The target was a cyanobacterial (Cyanophyceae) protein containing a HicB-like antitoxin domain.

Target sequence: MNCQYSILIQWSNEDQKYIVSLPEFGPYAHTHGNSYEEALKNGQEVLELLIEDYQARNKPLPKPSNLKVTVEV

Starting antibody Fv: VH: QVQLQESGPGLVKPSETLSLTCTVSGGSISIYILSWIRQPPGKGLEWIGYIYHRERTNYNPSLKSRVTISVDTAKNQFSLNLNSVTAADTAVYYCARRRLVIDVEDPDDVSNDVWGQGTPVTVSS VL: DIVMTQSPLSLPVTPGEPASMSCRSSQSLSFIDNINKLDWYLQKPGQSPQLLIYLASHRASGVSDRFSGSGSGTNFTLKISRVEAEDVGVYYCMQSVSDSYTFGPGTKVDIK

Backbone model:
């Protein structure tokens, strides 16, 4: 069963790496990569591990975020 | 309660391979960072390496050419192999388990850093 | 490798008094959003190391509120508000910001 969680990938000039955030899992859920492809793979793996951990402990999974669109009128 | 126990020979001959196993009871190994650390007699702690996600490893650069860490999920164990040992590898060896990500707002997440009791290993003819 | 140093290396203490020790790193331990990947461990005589403080300032489960950690970047401090006899041992800082974790040399705390 897929949980529709966000994976955010941003370039960091300071670290010279792509930084991955998993925002539904809080401010400490991060990884990184040297390319978009590596960063995405690492983010998906950390996400899989977090879901397995929460389920193994019966810890409630966070609710997936809905897409938010800001429209300027 | 999660407990970790190191096992293996306490005496290893020079040039041979040191093989240690850490058995985890009362908890999982599959979603954690699994580490080996050593402490030579009268000295400080030296990180050897870790494995996570069953296969991703990182090793201390000074030991990297001689070290292998592996996981046996069926036995709930992880292992250290250190090749070509010398007297300089004499130490107490610890295994440890910690979470990959900690939610500091969750009391059940706070501090899942657990160490074994340590096993002394002597490298001697 | 990130080099970790600790000061003082030997810290004689008096029970009931405060104590303080420091840890410095050769590179910043700050990761995204000022998350400092610096941990403090206590190794009591004859025992395995035990985690006291993680992420620079968070106490591990079961650790007395007499222990507090502070600092950021390359400078970190561990304080004990009122020393007790069971606080004797060697205090190590460890960084986990890089893939190659490193420990400091330790601060040995003894009763005067």
């Amino acid at each position: 069963m897929n949980c529709q969680y966000s994976i955010l990938i941003q370039w960091s000039n300071e670290d010279q790496k792509y930084i991955v955030s998993l925002p539904e899992f809080g401010p400490y859920a991060h990884t990184h990569g040297n390319s978009y492809e590596e960063a995405l793979k690492n983010g998906q793996e950390v996400l899989e591990l977090l879901i397995e951990d929460y389920q193994a402990r019966n810890k409630p999974l966070p609710k997936p975020s809905n897409l938010k669109v800001t429209v300027e009128v | 309660q999660v407990q970790l126990q190191e096992s293996g020979p306490g005496l290893v001959k020079p040039s041979e391979t040191l093989s240690l196993t850490c058995t985890v009871s009362g908890g999982s190994i599959s979603i954690y960072i699994l580490s080996w650390i050593r402490q030579p007699p009268g000295k400080g702690l030296e990180w050897i390496g870790y494995i996570y996600h069953r296969e991703r490893t990182n090793y201390n650069p000074s030991l990297k050419s001689r070290v292998t860490i592996s996981v046996d999920t069926a036995k709930n164990q992880f292992s250290l192999n250190l090749n070509s040992v010398t007297a300089a590898d004499t130490a107490v060896y610890y295994c440890a388990r910690r979470r990959l990500v900690i939610d500091v707002e969750d009391p059940d997440d706070v501090s899942n850093d657990v160490w074994g009791q340590g096993t002394p290993v002597t490298v001697s003819s | 490798d990130i080099v970790m140093t600790q000061s003082p290396l030997s810290l004689p203490v008096t029970p009931g008094e405060p104590a303080s020790m420091s840890c410095r790193s050769s590179q910043s331990l700050s990761f995204i959003d000022n998350i400092n990947k610096l941990d403090w461990y206590l190794q009591k005589p004859g025992q395995s190391p035990q985690l006291l403080i993680y992420l620079a300032s968070h106490r591990a489960s079961g650790v007395s509120d007499r222990f507090s950690g502070s600092g950021s970047g390359t400078n970190f401090t561990l304080k004990i508000s009122r020393v007790e006899a069971e606080d004797v041992g060697v205090y190590y800082c460890m960084q986990s910001v890089s893939d190659s974790y490193t420990f400091g040399p330790g601060t040995k705390v003894d009763i005067k």

All structures and binding effects described here were predicted computationally, and none was measured experimentally.

The first trial combined VH D103R with VL F31G and D33S (each chain is numbered sequentially, and residues not marked VH or VL belong to the target). VH Asp103, in CDR-H3, had formed a salt bridge with target Lys59, while in CDR-L1, VL Phe31 had packed against His30 and VL Asp33 had grazed it. Against the starting design, predicted binding was weaker. The variant could not be placed reliably, but reversing a paired charge and removing an aromatic ring were both plausible costs. The starting design remained the current lead.

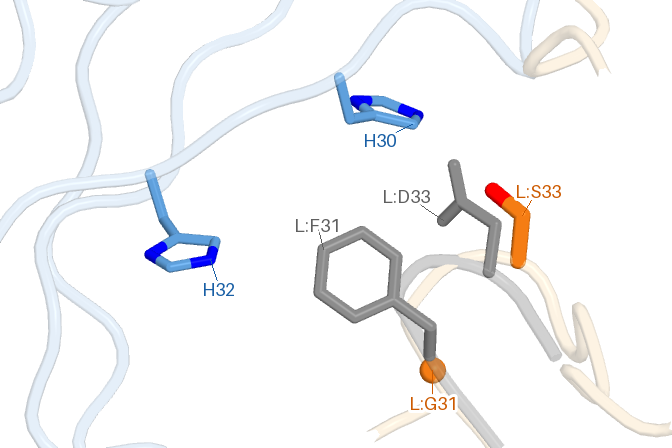
VL F31G and D33S overlaid on the earlier pose, with old side chains in gray, new ones in orange and target His30 and His32 in blue. These views use one predicted model apiece and draw its polar contacts as dashes; the description keeps to bonds found in a majority of the models.

The second trial made the substitution VL I35L in CDR-L1, where isoleucine had rested against target Tyr28. In this model, the change appeared to leave the binder worse at binding the target. No dependable bound arrangement emerged. Since the two residues are similar in size and hydrophobicity, side-chain branching may have mattered.

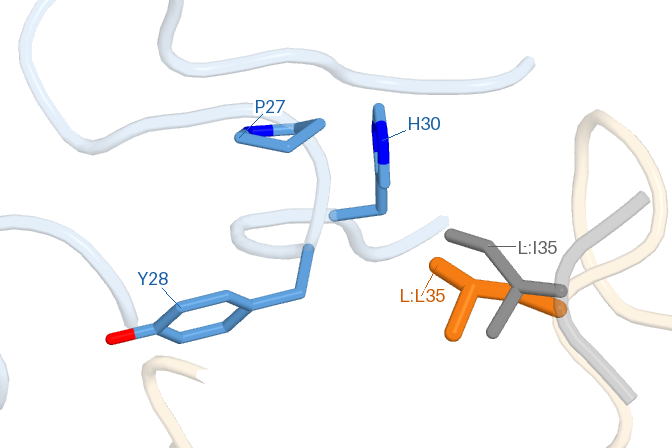
VL I35L beside target Pro27, Tyr28 and His30.

The third trial introduced VH H53Y in CDR-H2, whose histidine had packed against Glu45 and Leu49 on the target helix. The predicted outcome for engagement of the target was essentially no change. Tyrosine kept both contacts and added a hydrogen bond to Glu48, which perhaps gained little over bonding to water. It was not carried forward.

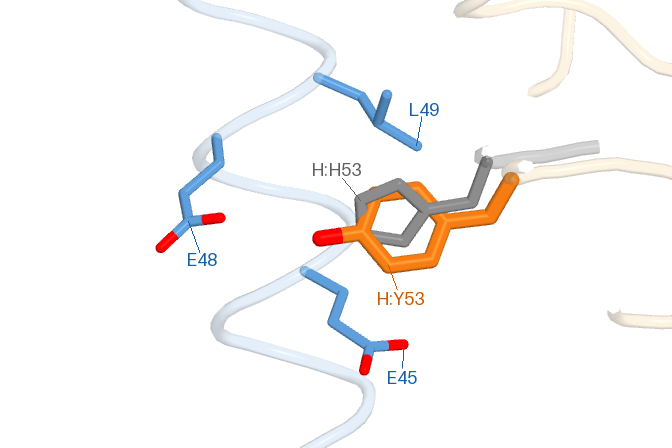
VH H53Y with target Glu45, Glu48 and Leu49.

The fourth trial joined VH R99D and D109Q in CDR-H3 to VL L55F in CDR-L2. VH Arg99 had paired with target Asp53 while lying against the like-charged Arg57; VH Asp109 had paired with Arg57 and Lys59 while lying near Asp53; and VL Leu55 had packed against Tyr28. Relative to the current lead, computed binding was weaker. The new contacts were uncertain, although disrupting the complementary charges was a likely contributor.

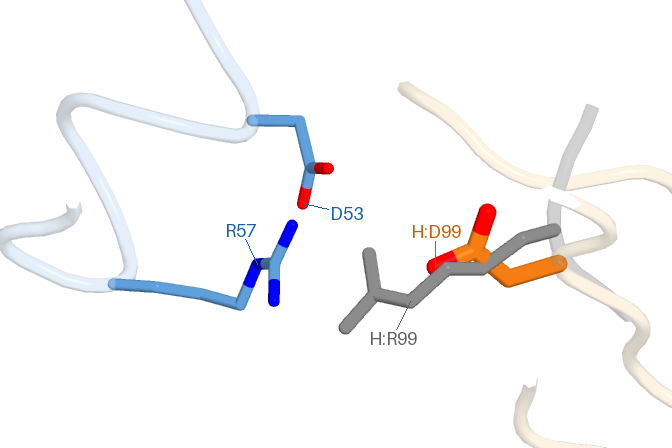
VH R99D overlaid on the earlier pose, near target Asp53 and Arg57.

The fifth trial paired VH Y32P in CDR-H1 with VH I102Y in CDR-H3, replacing residues that had only brushed target Asp53 and Tyr28, respectively. In the model, the pair appeared to make the antibody a poorer binder. Its position on the target was unresolved, and such marginal original contacts did not explain the loss.

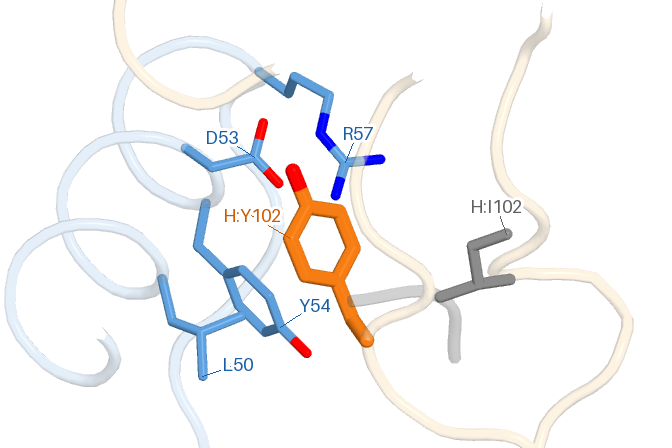
VH I102Y overlaid on the earlier pose, with target Leu50, Asp53, Tyr54 and Arg57.

The sixth trial tested VH D109E, lengthening the acidic side chain that had bridged target Arg57 and Lys59. The computed outcome for engagement was a loss. No trustworthy complex was obtained, but because the charge was conserved, the reach of the carboxylate or its effect on loop shape probably mattered.

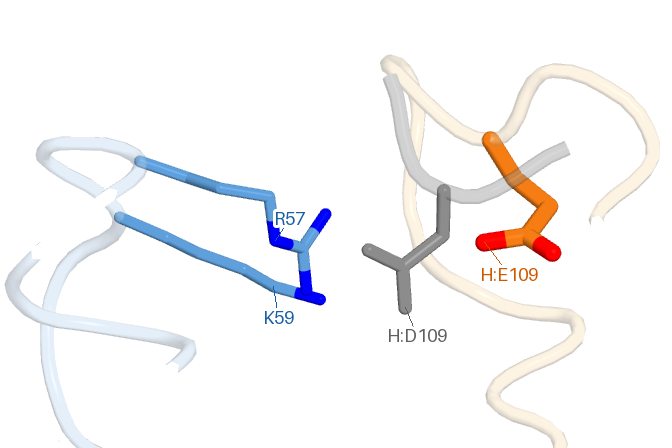
VH D109E near target Arg57 and Lys59.

The seventh trial combined VH D108T with VL F31W and I32P. VH Asp108 had scarcely reached target Arg57, whereas VL Phe31 had lain against His30, and VL Ile32 against Ile19 and His30, on the target's strands. Compared with the current lead, predicted binding was about equivalent. Tryptophan spread across Ile19, His30, Thr31 and His32 and hydrogen-bonded to Asp15, while proline and threonine kept their predecessors' contacts. The broader contact brought no evident net benefit, and the set was not retained.

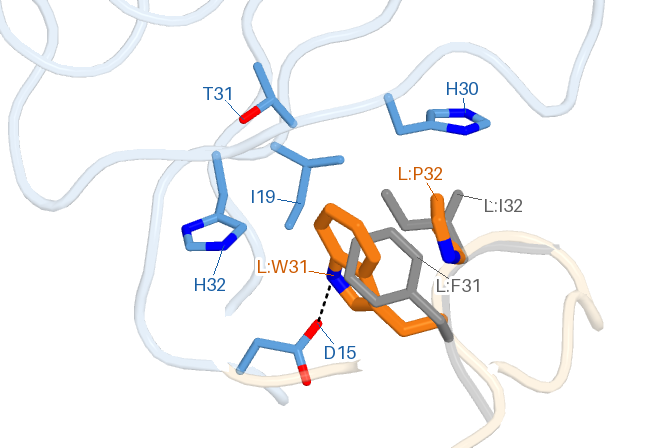
VL F31W and I32P with target Asp15, Ile19, His30, Thr31 and His32.

The eighth trial made VH Y32W and R99T, replacing a tyrosine at the edge of target Asp53 and the arginine that had formed a salt bridge with it. In this model, the substitutions appeared to impair binding. The bound geometry was unclear; loss of the salt bridge would fit both this and the fourth trial, although neither isolated it.

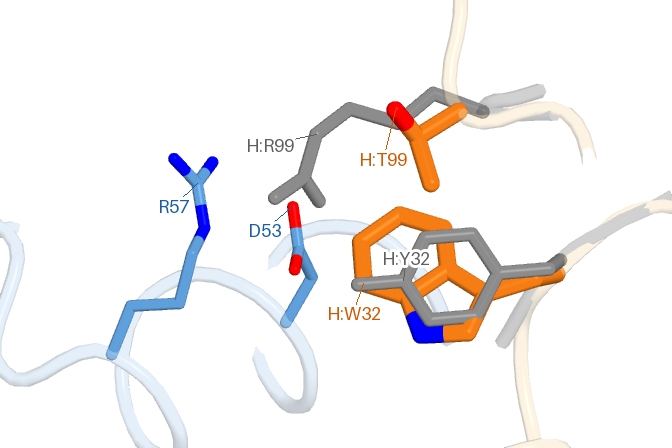
VH R99T and Y32W overlaid on the earlier pose, near target Asp53 and Arg57.

The ninth trial introduced VH I102R, where isoleucine had made only glancing contact with target Tyr28. The expected effect on engagement was negligible. Arginine remained equally peripheral, which probably explained its tolerance. Elsewhere, VH Asp103 lost its bridge to Lys59, and VH Asp109 lost both its bridge to Arg57 and its unfavorable proximity to Asp53. The current lead was kept.

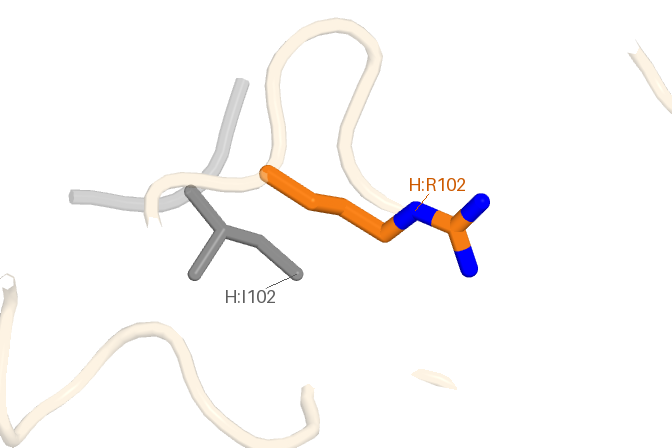
VH I102R, with no target residue near enough to be drawn.

The tenth trial placed VL V97K in CDR-L3, where valine had made no consistent contact with the target. Against the current lead, predicted binding was stronger. Lysine formed a salt bridge with Asp15 in a target loop, suggesting that its length and positive charge recruited a partner unavailable to valine. This variant became the current lead.

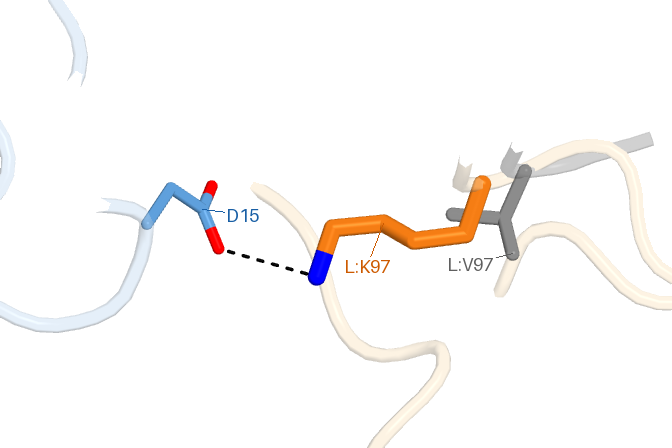
VL V97K with target Asp15.

The eleventh trial made VL F31Y and I32V, at positions that both packed against target Ile19 and His30 in the current lead. In this model, the pair appeared to leave the antibody better at binding. Both new residues contacted His30, and tyrosine also hydrogen-bonded to His32 and the Thr31 backbone. Elsewhere, VH Tyr52 gained contact with Leu49, and VH Val101 and VH Asp103 with Tyr28. A hydroxyl anchoring the ring to the target strand was a plausible explanation, although valine's contribution could not be separated. Both substitutions were carried forward.

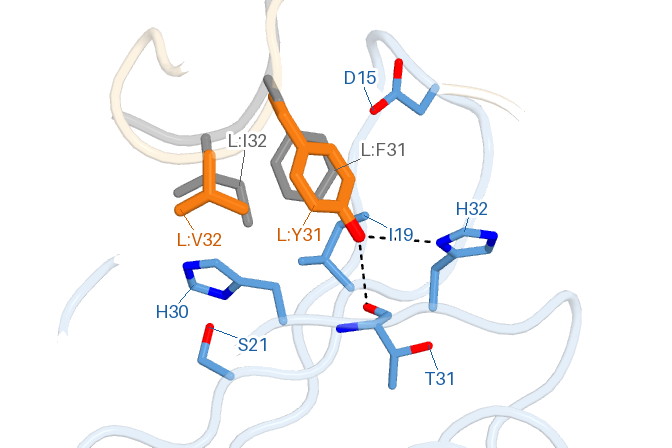
VL F31Y and I32V among target Ile19, His30, Thr31 and His32.

The twelfth trial combined VH L100D with VL Y31H. VH Leu100, in CDR-H3, had packed against target Val46, and VL Tyr31 had engaged His30, Thr31 and His32. The predicted outcome for engagement was a large loss. Aspartate found no stable partner, while histidine contacted Ile19 and hydrogen-bonded to His30 but lacked tyrosine's bonds to Thr31 and His32. Either the charge introduced near a hydrophobic surface or the shorter ring side chain could have been responsible.

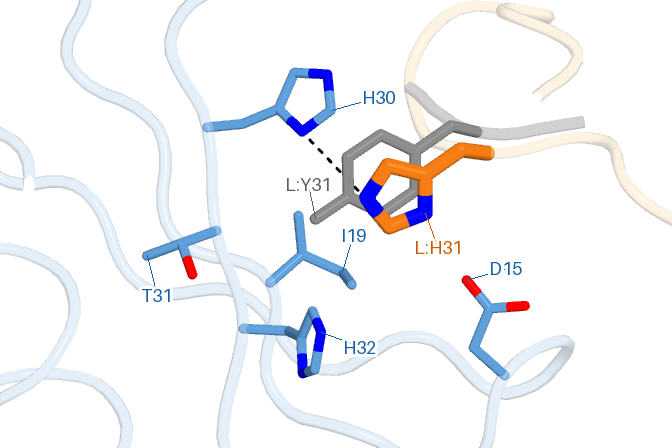
VL Y31H with target Ile19, His30, Thr31 and His32.

The thirteenth trial paired VL Y31P with VL I35L, replacing the same hydrogen-bonding tyrosine and the isoleucine beside target Tyr28. Relative to the current lead, computed binding was much weaker. Leucine still met Tyr28, but proline only grazed Asp15, and VL Val32 lost contact with His30. Loss of the tyrosine anchor probably contributed, although I35L had already been unfavorable alone.

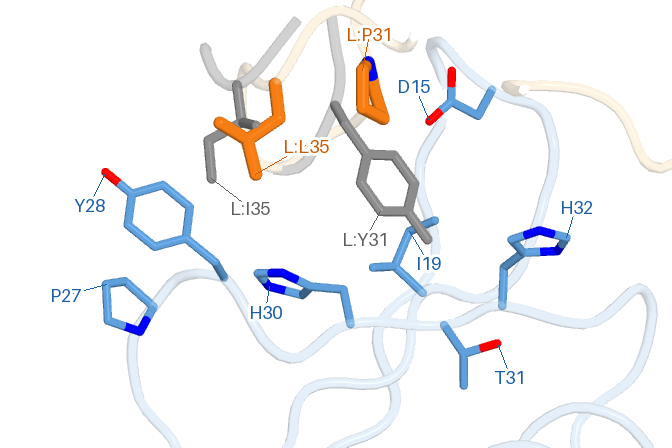
VL Y31P and I35L near target Asp15, Tyr28, His30, Thr31 and His32.

The fourteenth trial made VH R99Q and L100D, altering neighbors that had supplied a salt bridge to target Asp53 and packing against Arg57 and Val46. In the model, the antibody appeared far worse at binding. It could not be positioned with confidence. Removing a positive charge and adding a negative one presumably suited this partly acidic, partly hydrophobic helix poorly.

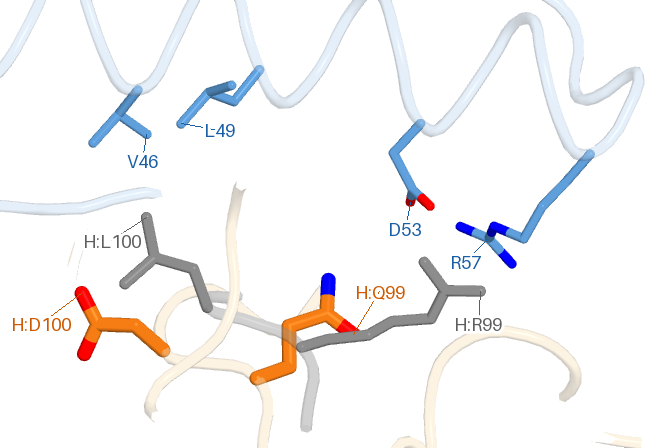
VH R99Q and L100D with target Val46, Leu49, Asp53 and Arg57.

The fifteenth trial tested VH E105D, shortening a CDR-H3 glutamate that had no persistent target contact. The modelled outcome for engagement was no appreciable change. Aspartate merely skimmed Tyr28, apparently finding no charged partner, and was not adopted.

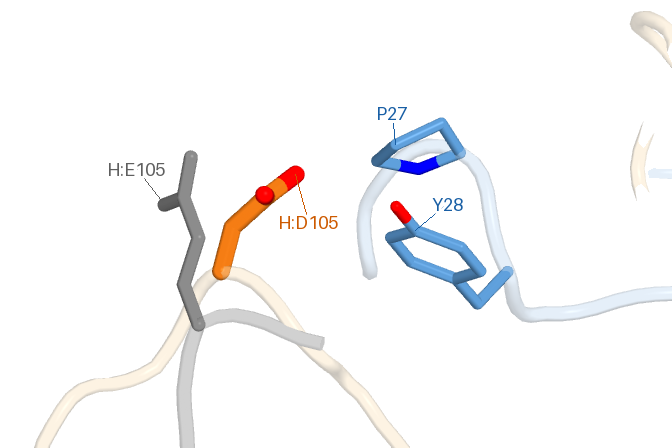
VH E105D near target Pro27 and Tyr28.

The sixteenth trial introduced VH D106N in CDR-H3, where aspartate had formed salt bridges with target Arg57 and Lys59. Compared with the current lead, predicted binding was weaker. Asparagine hardly reached Lys59, and although VH Asp103 regained a bridge to that lysine, it and VH Val101 lost their packing against Tyr28. Since the amide is close to aspartate in size, the missing charge was the likely cause.

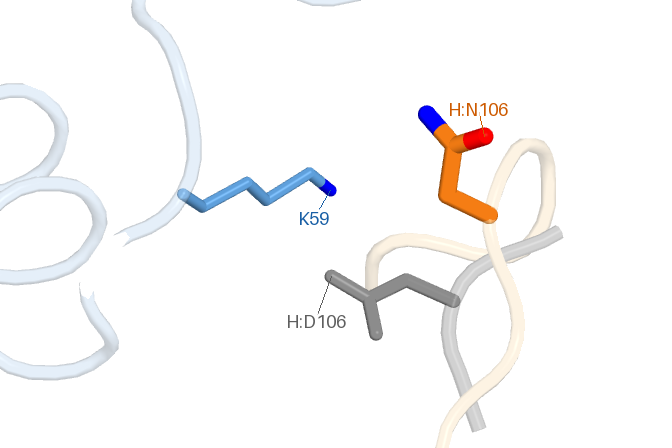
VH D106N near target Lys59, with the earlier binder overlaid on the new pose.

The seventeenth trial combined VH Y52R, V104D and E105D. VH Tyr52, in CDR-H2, had rested on target Leu49 and VH Val104 on Tyr28, while VH Glu105 had lacked a steady partner. In this model, the set appeared to leave the antibody far better at binding. VH Arg52 made no lasting contact, but VH Asp104 packed against Phe25 and Gly26 and formed a backbone-to-backbone hydrogen bond with Phe25. VH Asp105 lay against Tyr54 and bridged Arg57 and Lys59. Elsewhere, VH Arg54 gained a salt bridge to Glu45, and VH Leu100 left Val46. Because E105D alone had been neutral, the accompanying changes may have repositioned CDR-H3 so that this aspartate reached the basic pair. All three substitutions entered the current lead.

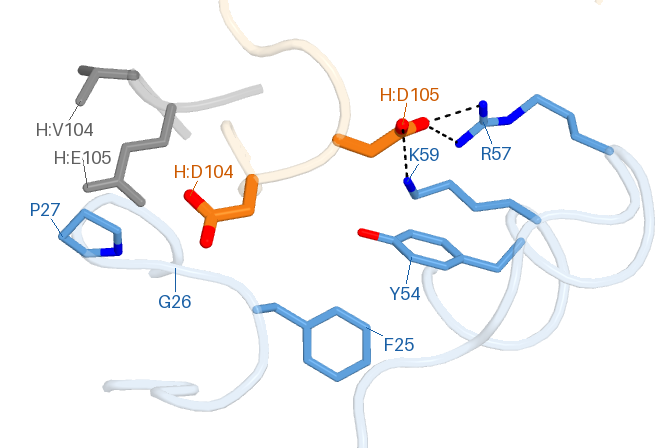
VH V104D and E105D with target Phe25, Gly26, Tyr54, Arg57 and Lys59, the earlier binder overlaid on the new pose.

The eighteenth trial joined VH D103F to VL L55Y and H58Q. VH Asp103 had by now packed against target Leu50 and Tyr54 and hydrogen-bonded to the latter; VL Leu55 and VL His58, in CDR-L2, had packed against Tyr28, the histidine also forming a hydrogen bond. The predicted outcome for engagement was a loss. Phenylalanine covered Leu50, Asp53, Tyr54 and Arg57 without the hydrogen bond, tyrosine preserved the Tyr28 packing, and glutamine kept only the hydrogen bond to Tyr28. The added bulk apparently failed to repay the lost interactions, though no single substitution could be blamed.

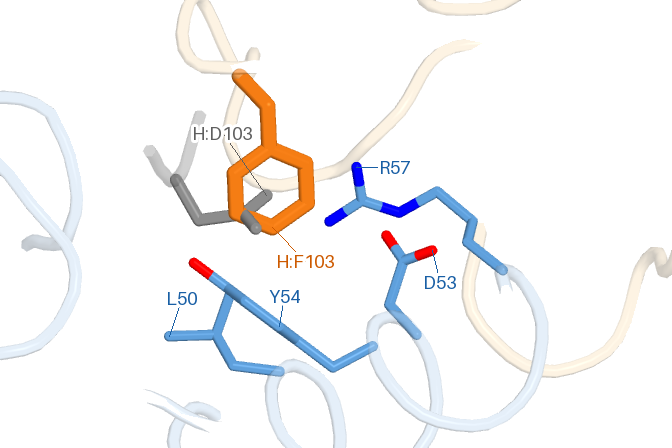
VH D103F with target Leu50, Asp53, Tyr54 and Arg57, the earlier binder overlaid on the new pose.

The best design overall came from the seventeenth trial. It carried VH Y52R, V104D and E105D with VL F31Y, I32V and V97K, and was predicted to bind far better than the starting design, through a confidently modelled interface.

Final design: VH: QVQLQESGPGLVKPSETLSLTCTVSGGSISIYILSWIRQPPGKGLEWIGYIRHRERTNYNPSLKSRVTISVDTAKNQFSLNLNSVTAADTAVYYCARRRLVIDDDDPDDVSNDVWGQGTPVTVSS VL: DIVMTQSPLSLPVTPGEPASMSCRSSQSLSYVDNINKLDWYLQKPGQSPQLLIYLASHRASGVSDRFSGSGSGTNFTLKISRVEAEDVGVYYCMQSKSDSYTFGPGTKVDIK

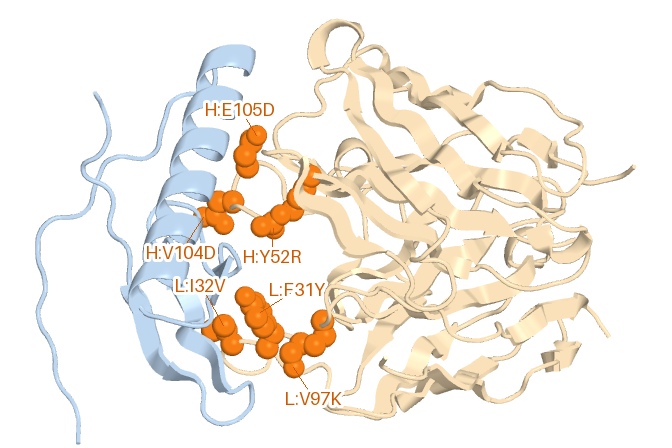
The whole final complex, with the target in pale blue, the binder in pale orange and side chains differing from the start as orange spheres.

Taken together, the predictions favored complementary charges arranged around hydrophobic contacts. Basic residues met the target's acids: VH Arg54 and VH Arg56 at Glu45, VH Arg99 at Asp53, and VL Lys97, the only gain isolated to one substitution, at Asp15. Target Arg57 and Lys59 called for a well-placed CDR-H3 carboxylate, ultimately VH Asp105. Alongside it, VH Asp103 hydrogen-bonded to Tyr54, and the backbones of VH Ile102 and VH Asp104 paired with Ala29 and Phe25. Aliphatic VH Ile31 and VH Val101 covered the helix's hydrophobic face, while VL Ile35, VL Leu55 and VL His58 gathered around Tyr28. At the strands, the preferred combination was a hydrogen-bonding tyrosine at VL position 31 followed by valine.

The predictions disfavored neutralizing or lengthening an aspartate paired with the basic patch, and exchanging VL Ile35 for leucine. They also disfavored combinations that removed VH Arg99, put aspartate at VH position 100, replaced VH Asp103 with arginine or phenylalanine, or put glycine, proline or histidine at VL position 31. Larger aromatic residues that merely added contacts offered no evident advantage.